The target is a lipocalin/cytosolic fatty-acid binding domain-containing protein from Clupeocephala.

Target sequence: MKMPRETIGFLMLLSVVHASVRPQKNFDLQKFAGRWYRVGLAYDSPGFVPYRSKLTISTGVVVPQETGNVNVTMWSLLSSGCKRKVYIYERTSVPGVFNYYSSRHRRMNDVTVVETNYNEYALVLKHRKLDKELSQVSLYGRTKKLRTDLMEKFRAYATALGFSKESILTPPSASKQNLKLSYEGVLITEVFKAVLDPFEF

Starting nanobody, numbered sequentially: EVQLVESGGGLVQPGGSLRLSCTASGMSGIPLRMGWYRQAPGNQRELAATITDNGRINYADSVKGRFTISRDKNTVYLQMNSLKPEDTAVYYCHLLVFKPGFGLEDYWGQGTQVTVSS

The predicted pose of the binder on its target:
Amino acid sequence: MKMPRETIGFLMLLSVVHASVRPQKNFDLQKFAGRWYRVGLAYDSPGFVPYRSKLTISTGVVVPQETGNVNVTMWSLLSSGCKRKVYIYERTSVPGVFNYYSSRHRRMNDVTVVETNYNEYALVLKHRKLDKELSQVSLYGRTKKLRTDLMEKFRAYATALGFSKESILTPPSASKQNLKLSYEGVLITEVFKAVLDPFEF
Amino acid sequence: EVQLVESGGGLVQPGGSLRLSCTASGMSGIPLRMGWYRQAPGNQRELAATITDNGRINYADSVKGRFTISRDKNTVYLQMNSLKPEDTAVYYCHLLVFKPGFGLEDYWGQGTQVTVSS
């Protein structure tokens, strides 16, 4: 853990005072490995609002490491070619809970795999440490299209957490591609970042 | 078994204050959201205030600025100031629990009468 010792004690107290999100019971990283598609997103950061209509289904590959850390490989298509980016999620003492450092925001973020059946879906919560209002909920599928009841349950969960209807996004499974985004010479890199990792916005 | 213990209702004059409390126990999941709904005679039950386990708060427009919701673990409080006759209602504690499998189960208290009358 890269956090200072004082911060560790503070985080434990916060967990006791506030109800905490629990990770998937008996989380198994090896079963979680492989490709996932983000098919749902709830995120209401003001910085992300301009990109809501441009969100597409994105993909990443979860690659466990011997340390228990996880490489999450994301890809994007640019006019200059395919770009690959690797994110390192560091394990914590709690299976299913990871940390990563956001260099853009200079802050640690928690990633919790809240619930998964490993072969179909995963519900993932991200939040910036010590700031519960900067949180994001994502629904991942092993395929680009999930059962309607799972999509409705995702929307209900996000609504129950206080996300507005406008901030709960379920892009179509088949049609939009990142390479077709065209912006008048502006913010193409920012659009691809928002598609790959909306939480950076 | 889930239990919701409510207190704090009563009769008060216009402009007065009351503080409601509700303590939840016996949950087999995460208490995701707690709050208060109210129902005046002849009306449907409506939101007054809610607070989630991640601290998000929602108020009905009719109570904004006068009511304050807060939460300490499994207890939720509603401070009601500047009470008006139209605030007269039965106030119901509401608990939403998250269970494995995307389970959302809600529970309601028995209700606490609040009467604002001169």
């Amino acid at each position: 853990m890269k956090m200072p010792r004082e911060t560790i004690g503070f985080l434990m107290l916060l967990s006791v005072v506030h109800a905490s999100v629990r990770p998937q019971k008996n989380f198994d990283l090896q079963k979680f490995a492989g490709r996932w598609y983000r098919v749902g997103l709830a995120y209401d950061s003001p910085g992300f609002v301009p990109y809501r209509s441009k969100l597409t289904i994105s993909t990443g590959v979860v690659v466990p490491q011997e340390t228990g850390n996880v490489n999450v490989t994301m890809w994007s298509l640019l006019s200059s070619g395919c770009k690959r980016k690797v994110y390192i999620y560091e394990r914590t003492s709690v299976p299913g809970v990871f940390n990563y450092y956001s260099s853009r925001h200079r802050r640690m973020n928690d990633v919790t795999v809240v619930e998964t059946n490993y072969n179909e879906y995963a519900l993932v919560l991200k939040h910036r440490k010590l700031d519960k209002e900067l949180s994001q909920v994502s629904l991942y599928g092993r395929t680009k299209k999930l059962r309607t009841d799972l999509m409705e349950k995702f929307r209900a969960y996000a609504t129950a957490l206080g996300f507005s209807k406008e901030s709960i996004l379920t892009p179509p499974s088949a049609s939009k591609q990142n390479l077709k985004l065209s912006y008048e010479g502006v913010l193409i890199t920012e659009v691809f970042k928002a598609v790959l990792d909306p939480f950076e916005f | 078994e889930v239990q919701l213990v409510e207190s704090g209702g009563g009769l008060v004059q216009p402009g007065g204050s009351l503080r409601l409390s509700c303590t939840a126990s016996g949950m087999s999941g995460i208490p995701l959201r707690m709050g208060w709904y109210r129902q005046a005679p002849g009306n449907q039950r409506e939101l007054a205030a809610t607070i989630t386990d991640n601290g998000r708060i929602n108020y009905a427009d009719s109570v904004k600025g006068r009511f304050t919701i807060s939460r300490d673990k499994n207890t939720v409080y509603l401070q009601m100031n500047s009470l008006k006759p139209e605030d007269t209602a039965v106030y119901y504690c509401h608990l939403l629990v998250f269970k494995p499998g995307f389970g959302l189960e809600d529970y309601w208290g028995q209700g606490t009468q609040v009467t604002v009358s001169s």

All structures and effects described here come from computation, not from experiment.

What does N54L do in the binder's CDR2? Predicted affinity is much higher. N54 only grazes the target, whereas leucine packs against target L125, S135, L161 and F163, and binder T52 gains a hydrogen bond to the target L161 backbone. This largely hydrophobic patch probably suits a nonpolar side chain better than an amide. The variant becomes the reference, the design to edit and compare against.

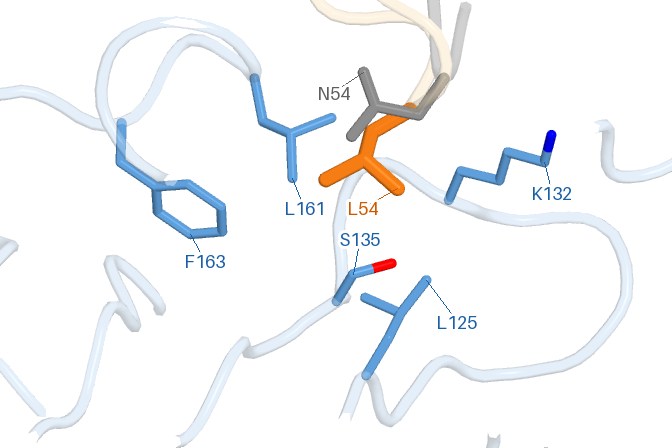
N54L near target L125, S135, L161 and F163, with the old side chain gray, the new one orange and target residues blue. These views use one predicted model apiece and draw its polar contacts as dashes; the text counts only contacts that most of the models share.

What happens with G29Y in CDR1 and L104F in CDR3? The pair is predicted to stabilize the complex. Y29 rests against target R22, where glycine made no steady contact, and F104 keeps leucine's contact with target A156 while adding Y157. Both rings plausibly add buried surface, but the pose also shifts, and neither edit can take the credit alone. Both carry forward into the new reference.

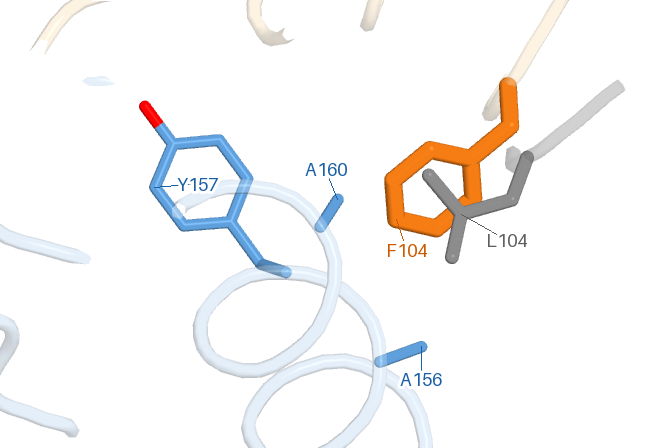
L104F beside target A156, Y157 and A160.

How do R56T and P100V fare together? Predicted affinity is far lower. In the reference, binder R56 forms a salt bridge with target D44 and lies against G162 and F163, while binder P100 contacts target E115. Threonine lacks arginine's charge and reach, but the variant cannot be placed reliably, so its contacts are unknown.

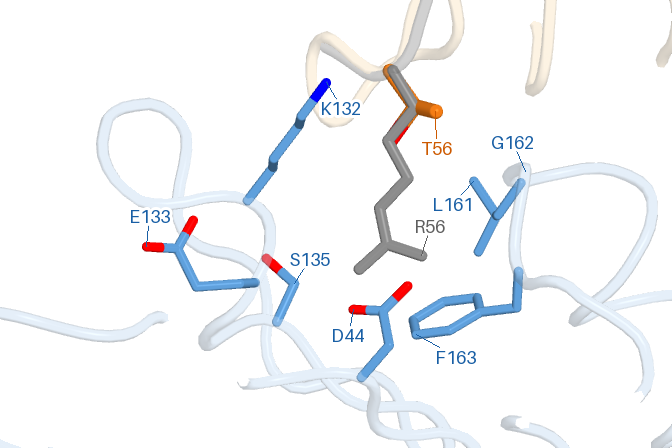
R56T laid onto the reference pose, near target D44, G162 and F163.

What if P100V comes with S28G? This combination is predicted to destabilize the complex greatly. The backbone hydrogen bond from binder position 28 to target V21 disappears, and V100 only brushes target E115 and R22. The pose shifts, and binder F98 loses target V114 and L123. This trial alone cannot separate the two edits.

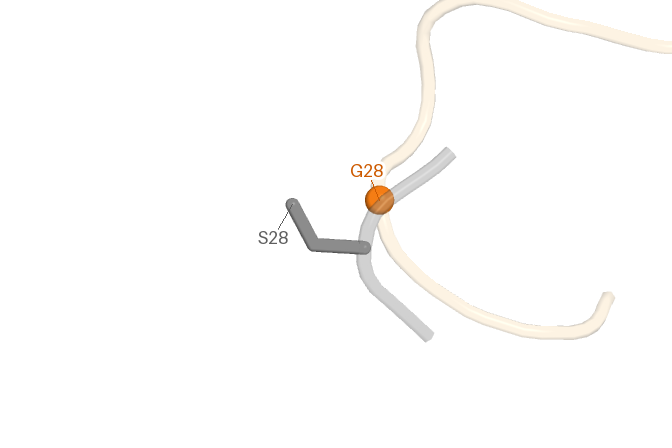
S28G, with no target residue close enough to draw.

How does the binder respond to R33N and F104R? Its predicted affinity is lower. N33 gains a hydrogen bond to the backbone of target A160, which arginine hardly reached. R104, however, loses the ring's packing on target A156 and Y157, and the pose shifts. A charged side chain may suit that surface poorly, though either edit could contribute.

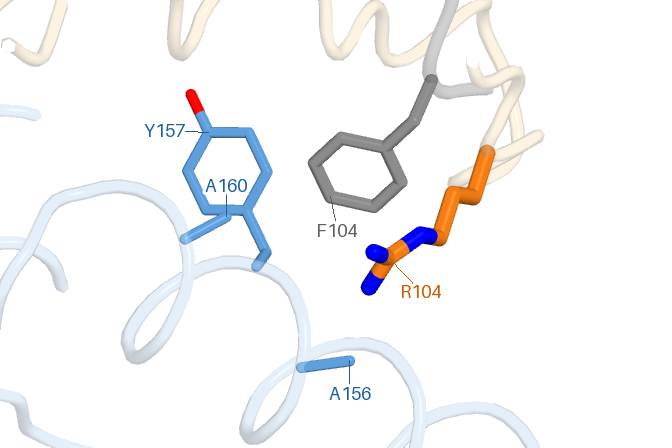
F104R near target A156, Y157 and A160.

What about R33T alone? It is predicted to destabilize the complex. Threonine also hydrogen bonds to the target A160 backbone, while binder L96 loses its packing on that alanine. Both replacements of R33 thus add a hydrogen bond in a design that fares worse, so the new bond apparently does not repay what is lost.

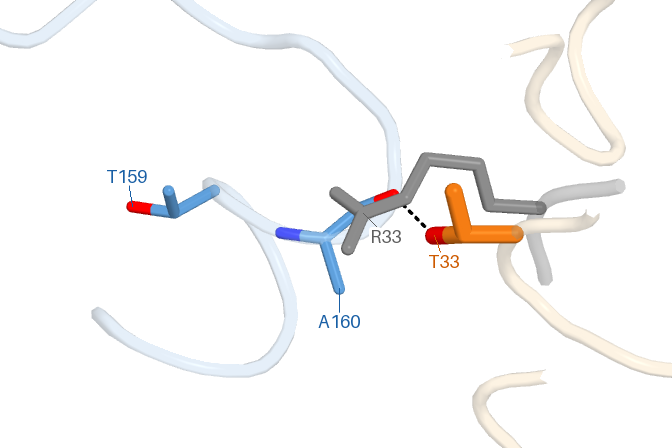
R33T beside target T159 and A160.

What does P100V do by itself? Predicted affinity is much lower. Valine scarcely reaches target E115, where proline packed, and binder L96 and F98 lose target A160 and K153, respectively. Proline's rigid ring may help shape CDR3 for this surface. This edit could be enough to explain the large losses in both earlier pairs containing it.

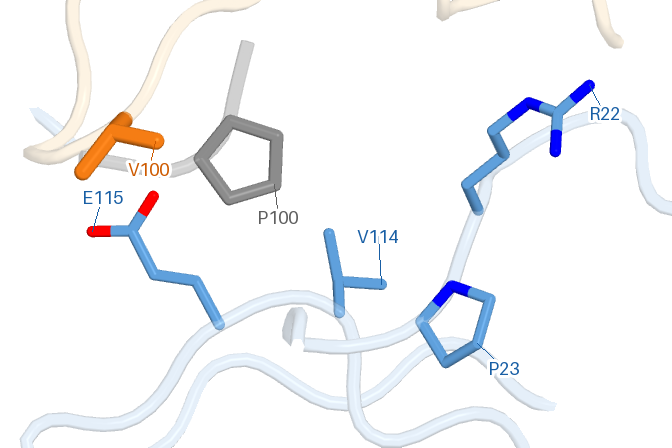
P100V near target R22, P23, V114 and E115.

How does L96V in CDR3 turn out? The modelled complex is less stable. Leucine packs against target A160, while valine makes no steady contact. Both are hydrophobic, so the likely problem is reach, as valine is one carbon shorter.

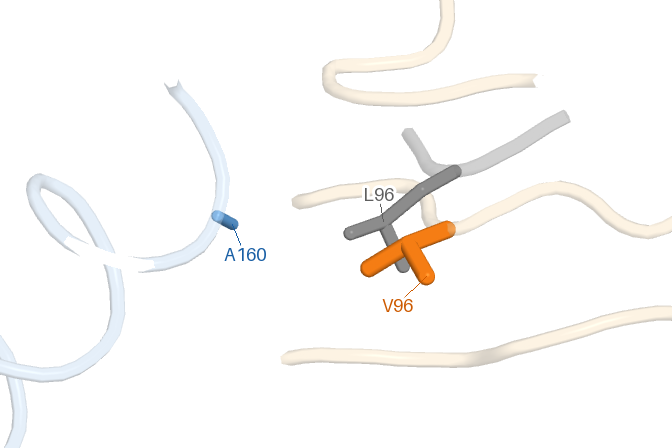
L96V opposite target A160.

What follows from pairing I30T with P100V? Predicted affinity is again far lower. Binder I30 packs on target S20 and R22 and shares a backbone hydrogen bond with V21; threonine trades these for a hydrogen bond to S20. V100 hardly meets target E115. Since P100V is so costly alone, threonine's own effect remains unclear.

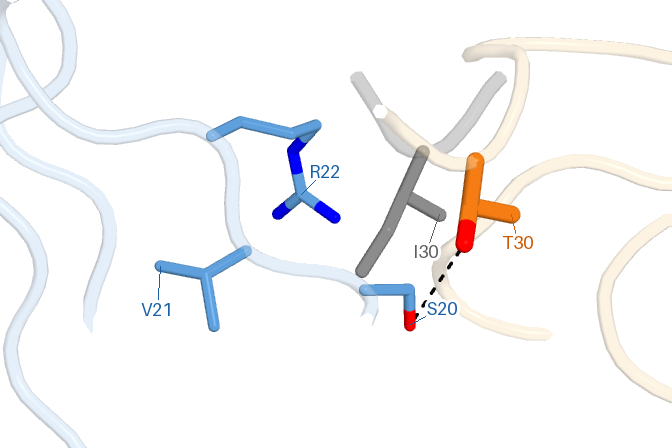
I30T beside target S20, V21 and R22.

And what if D53L accompanies P100V? Predicted affinity is about the same as for the reference. Binder position 53 gives up a salt bridge with target R22 and instead packs against V21 and L161, while V100 still makes only glancing contact. The new hydrophobic packing seems to offset the cost of P100V, although D53L is not tested alone. Neither edit is kept.

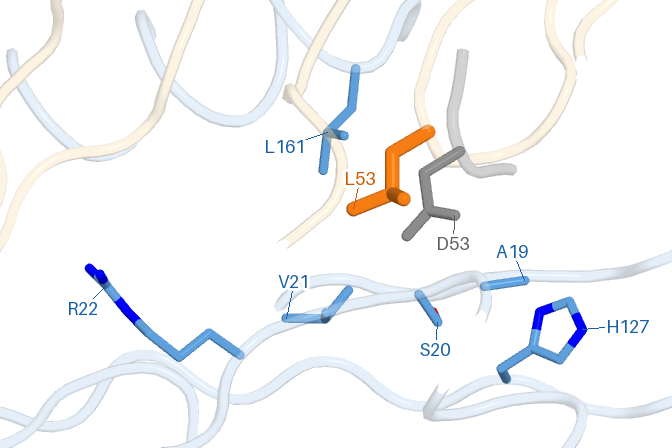
D53L near target V21, R22 and L161.

Does the shape of binder residue 54 matter, as in L54I? The edit is predicted to destabilize the complex. Isoleucine keeps target L161 and F163 but exchanges S135 for H127, and binder L96 loses target A160. Branching closer to the backbone probably fits this patch less well, despite the same size and hydrophobicity.

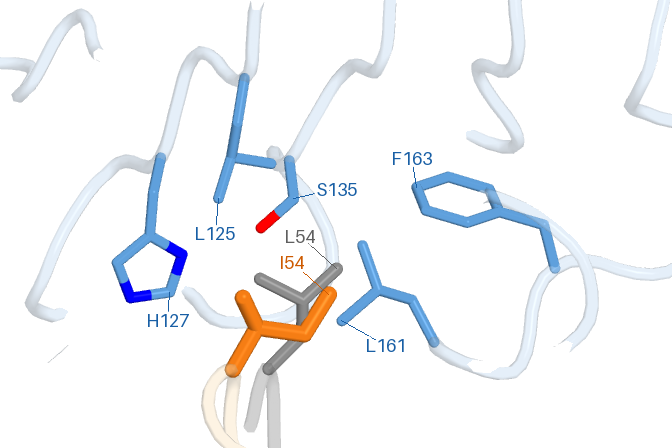
L54I among target L125, H127, S135, L161 and F163.

What is the effect of L32V with F104L? Predicted affinity is lower. V32 retains all of leucine's partners, target Y157, A160 and L161. L104 keeps target A156 but contacts A160 in place of Y157. Losing the aromatic pairing may matter, though looser packing by the smaller valine could too.

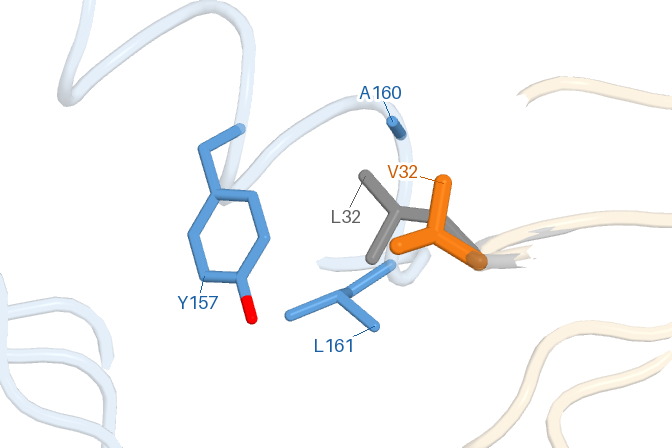
L32V near target Y157, A160 and L161, with the old binder laid onto the new pose.

What do R56K and I57R change in CDR2? The predicted stability of the complex is essentially unchanged. Lysine preserves the salt bridge to target D44 and the packing on G162 and F163, suggesting that either long, positive side chain serves. Binder residue 57 has no steady contact before or after. The reference stays.

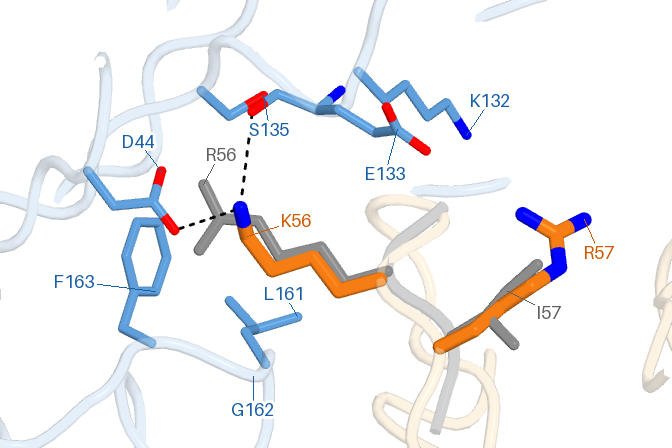
R56K and I57R, with target D44, G162 and F163 nearby.

How does S28G behave on its own? Predicted affinity holds about level, and the edit is not kept. The backbone hydrogen bond to target V21 fades to a marginal contact, so it appears dispensable. This points to P100V as the main cause of their earlier joint loss.

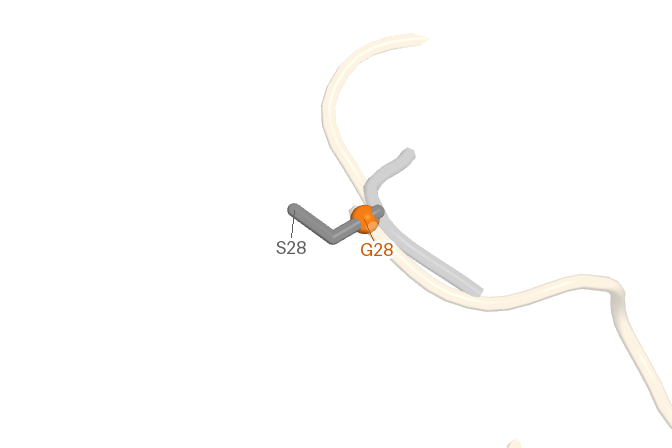
The single edit S28G, with no target residue near enough to show.

What comes of F102E in CDR3? It is predicted neither to stabilize nor to destabilize the complex appreciably. Although binder F102 packs extensively in the starting design, it has no steady target contact in the reference, and neither does glutamate. That probably explains why such a drastic chemical change is tolerated. The reference stands.

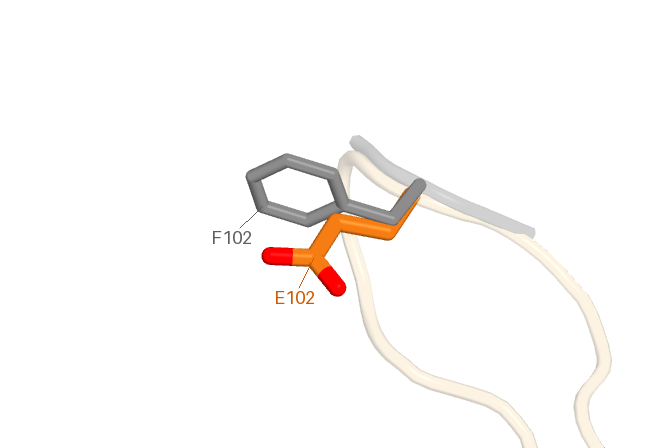
F102E, with no target residue close enough to draw.

The best design overall carries N54L, G29Y and L104F. Its interface is modelled with confidence, and its predicted affinity is far higher than that of the start.

Final sequence: EVQLVESGGGLVQPGGSLRLSCTASGMSYIPLRMGWYRQAPGNQRELAATITDLGRINYADSVKGRFTISRDKNTVYLQMNSLKPEDTAVYYCHLLVFKPGFGFEDYWGQGTQVTVSS

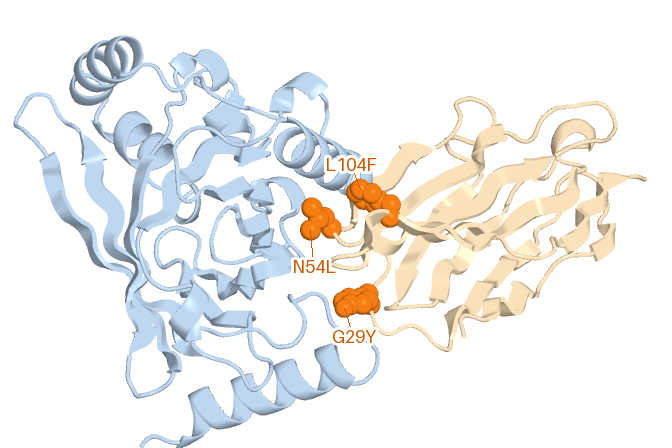
The final complex, with the target pale blue, the binder pale orange and the side chains changed from the start as orange spheres.

For this target, the predictions favor well-fitted hydrophobic packing on the stretch from A156 to F163. The clearest gain is leucine at binder position 54, against target L161 and F163. Leucine at binder 96 reaches target A160, and the aromatic pair Y29 and F104 covers target R22, A156 and Y157. Binder L32 and F98 also pack on target Y157, while binder I30 lies along target S20 to R22. Proline is preferred at binder 100, beside target E115, and either arginine or lysine at 56 pairs with target D44. Binder positions 28, 57 and 102 look tolerant, and leucine at 53 deserves a test alone.

The predictions argue against valine at binder 96 or 100, isoleucine at 54, and trading R33 for a short polar residue just to gain a hydrogen bond. Less certainly, since these edits come only in pairs, they discourage shrinking L32 or replacing the ring at 104.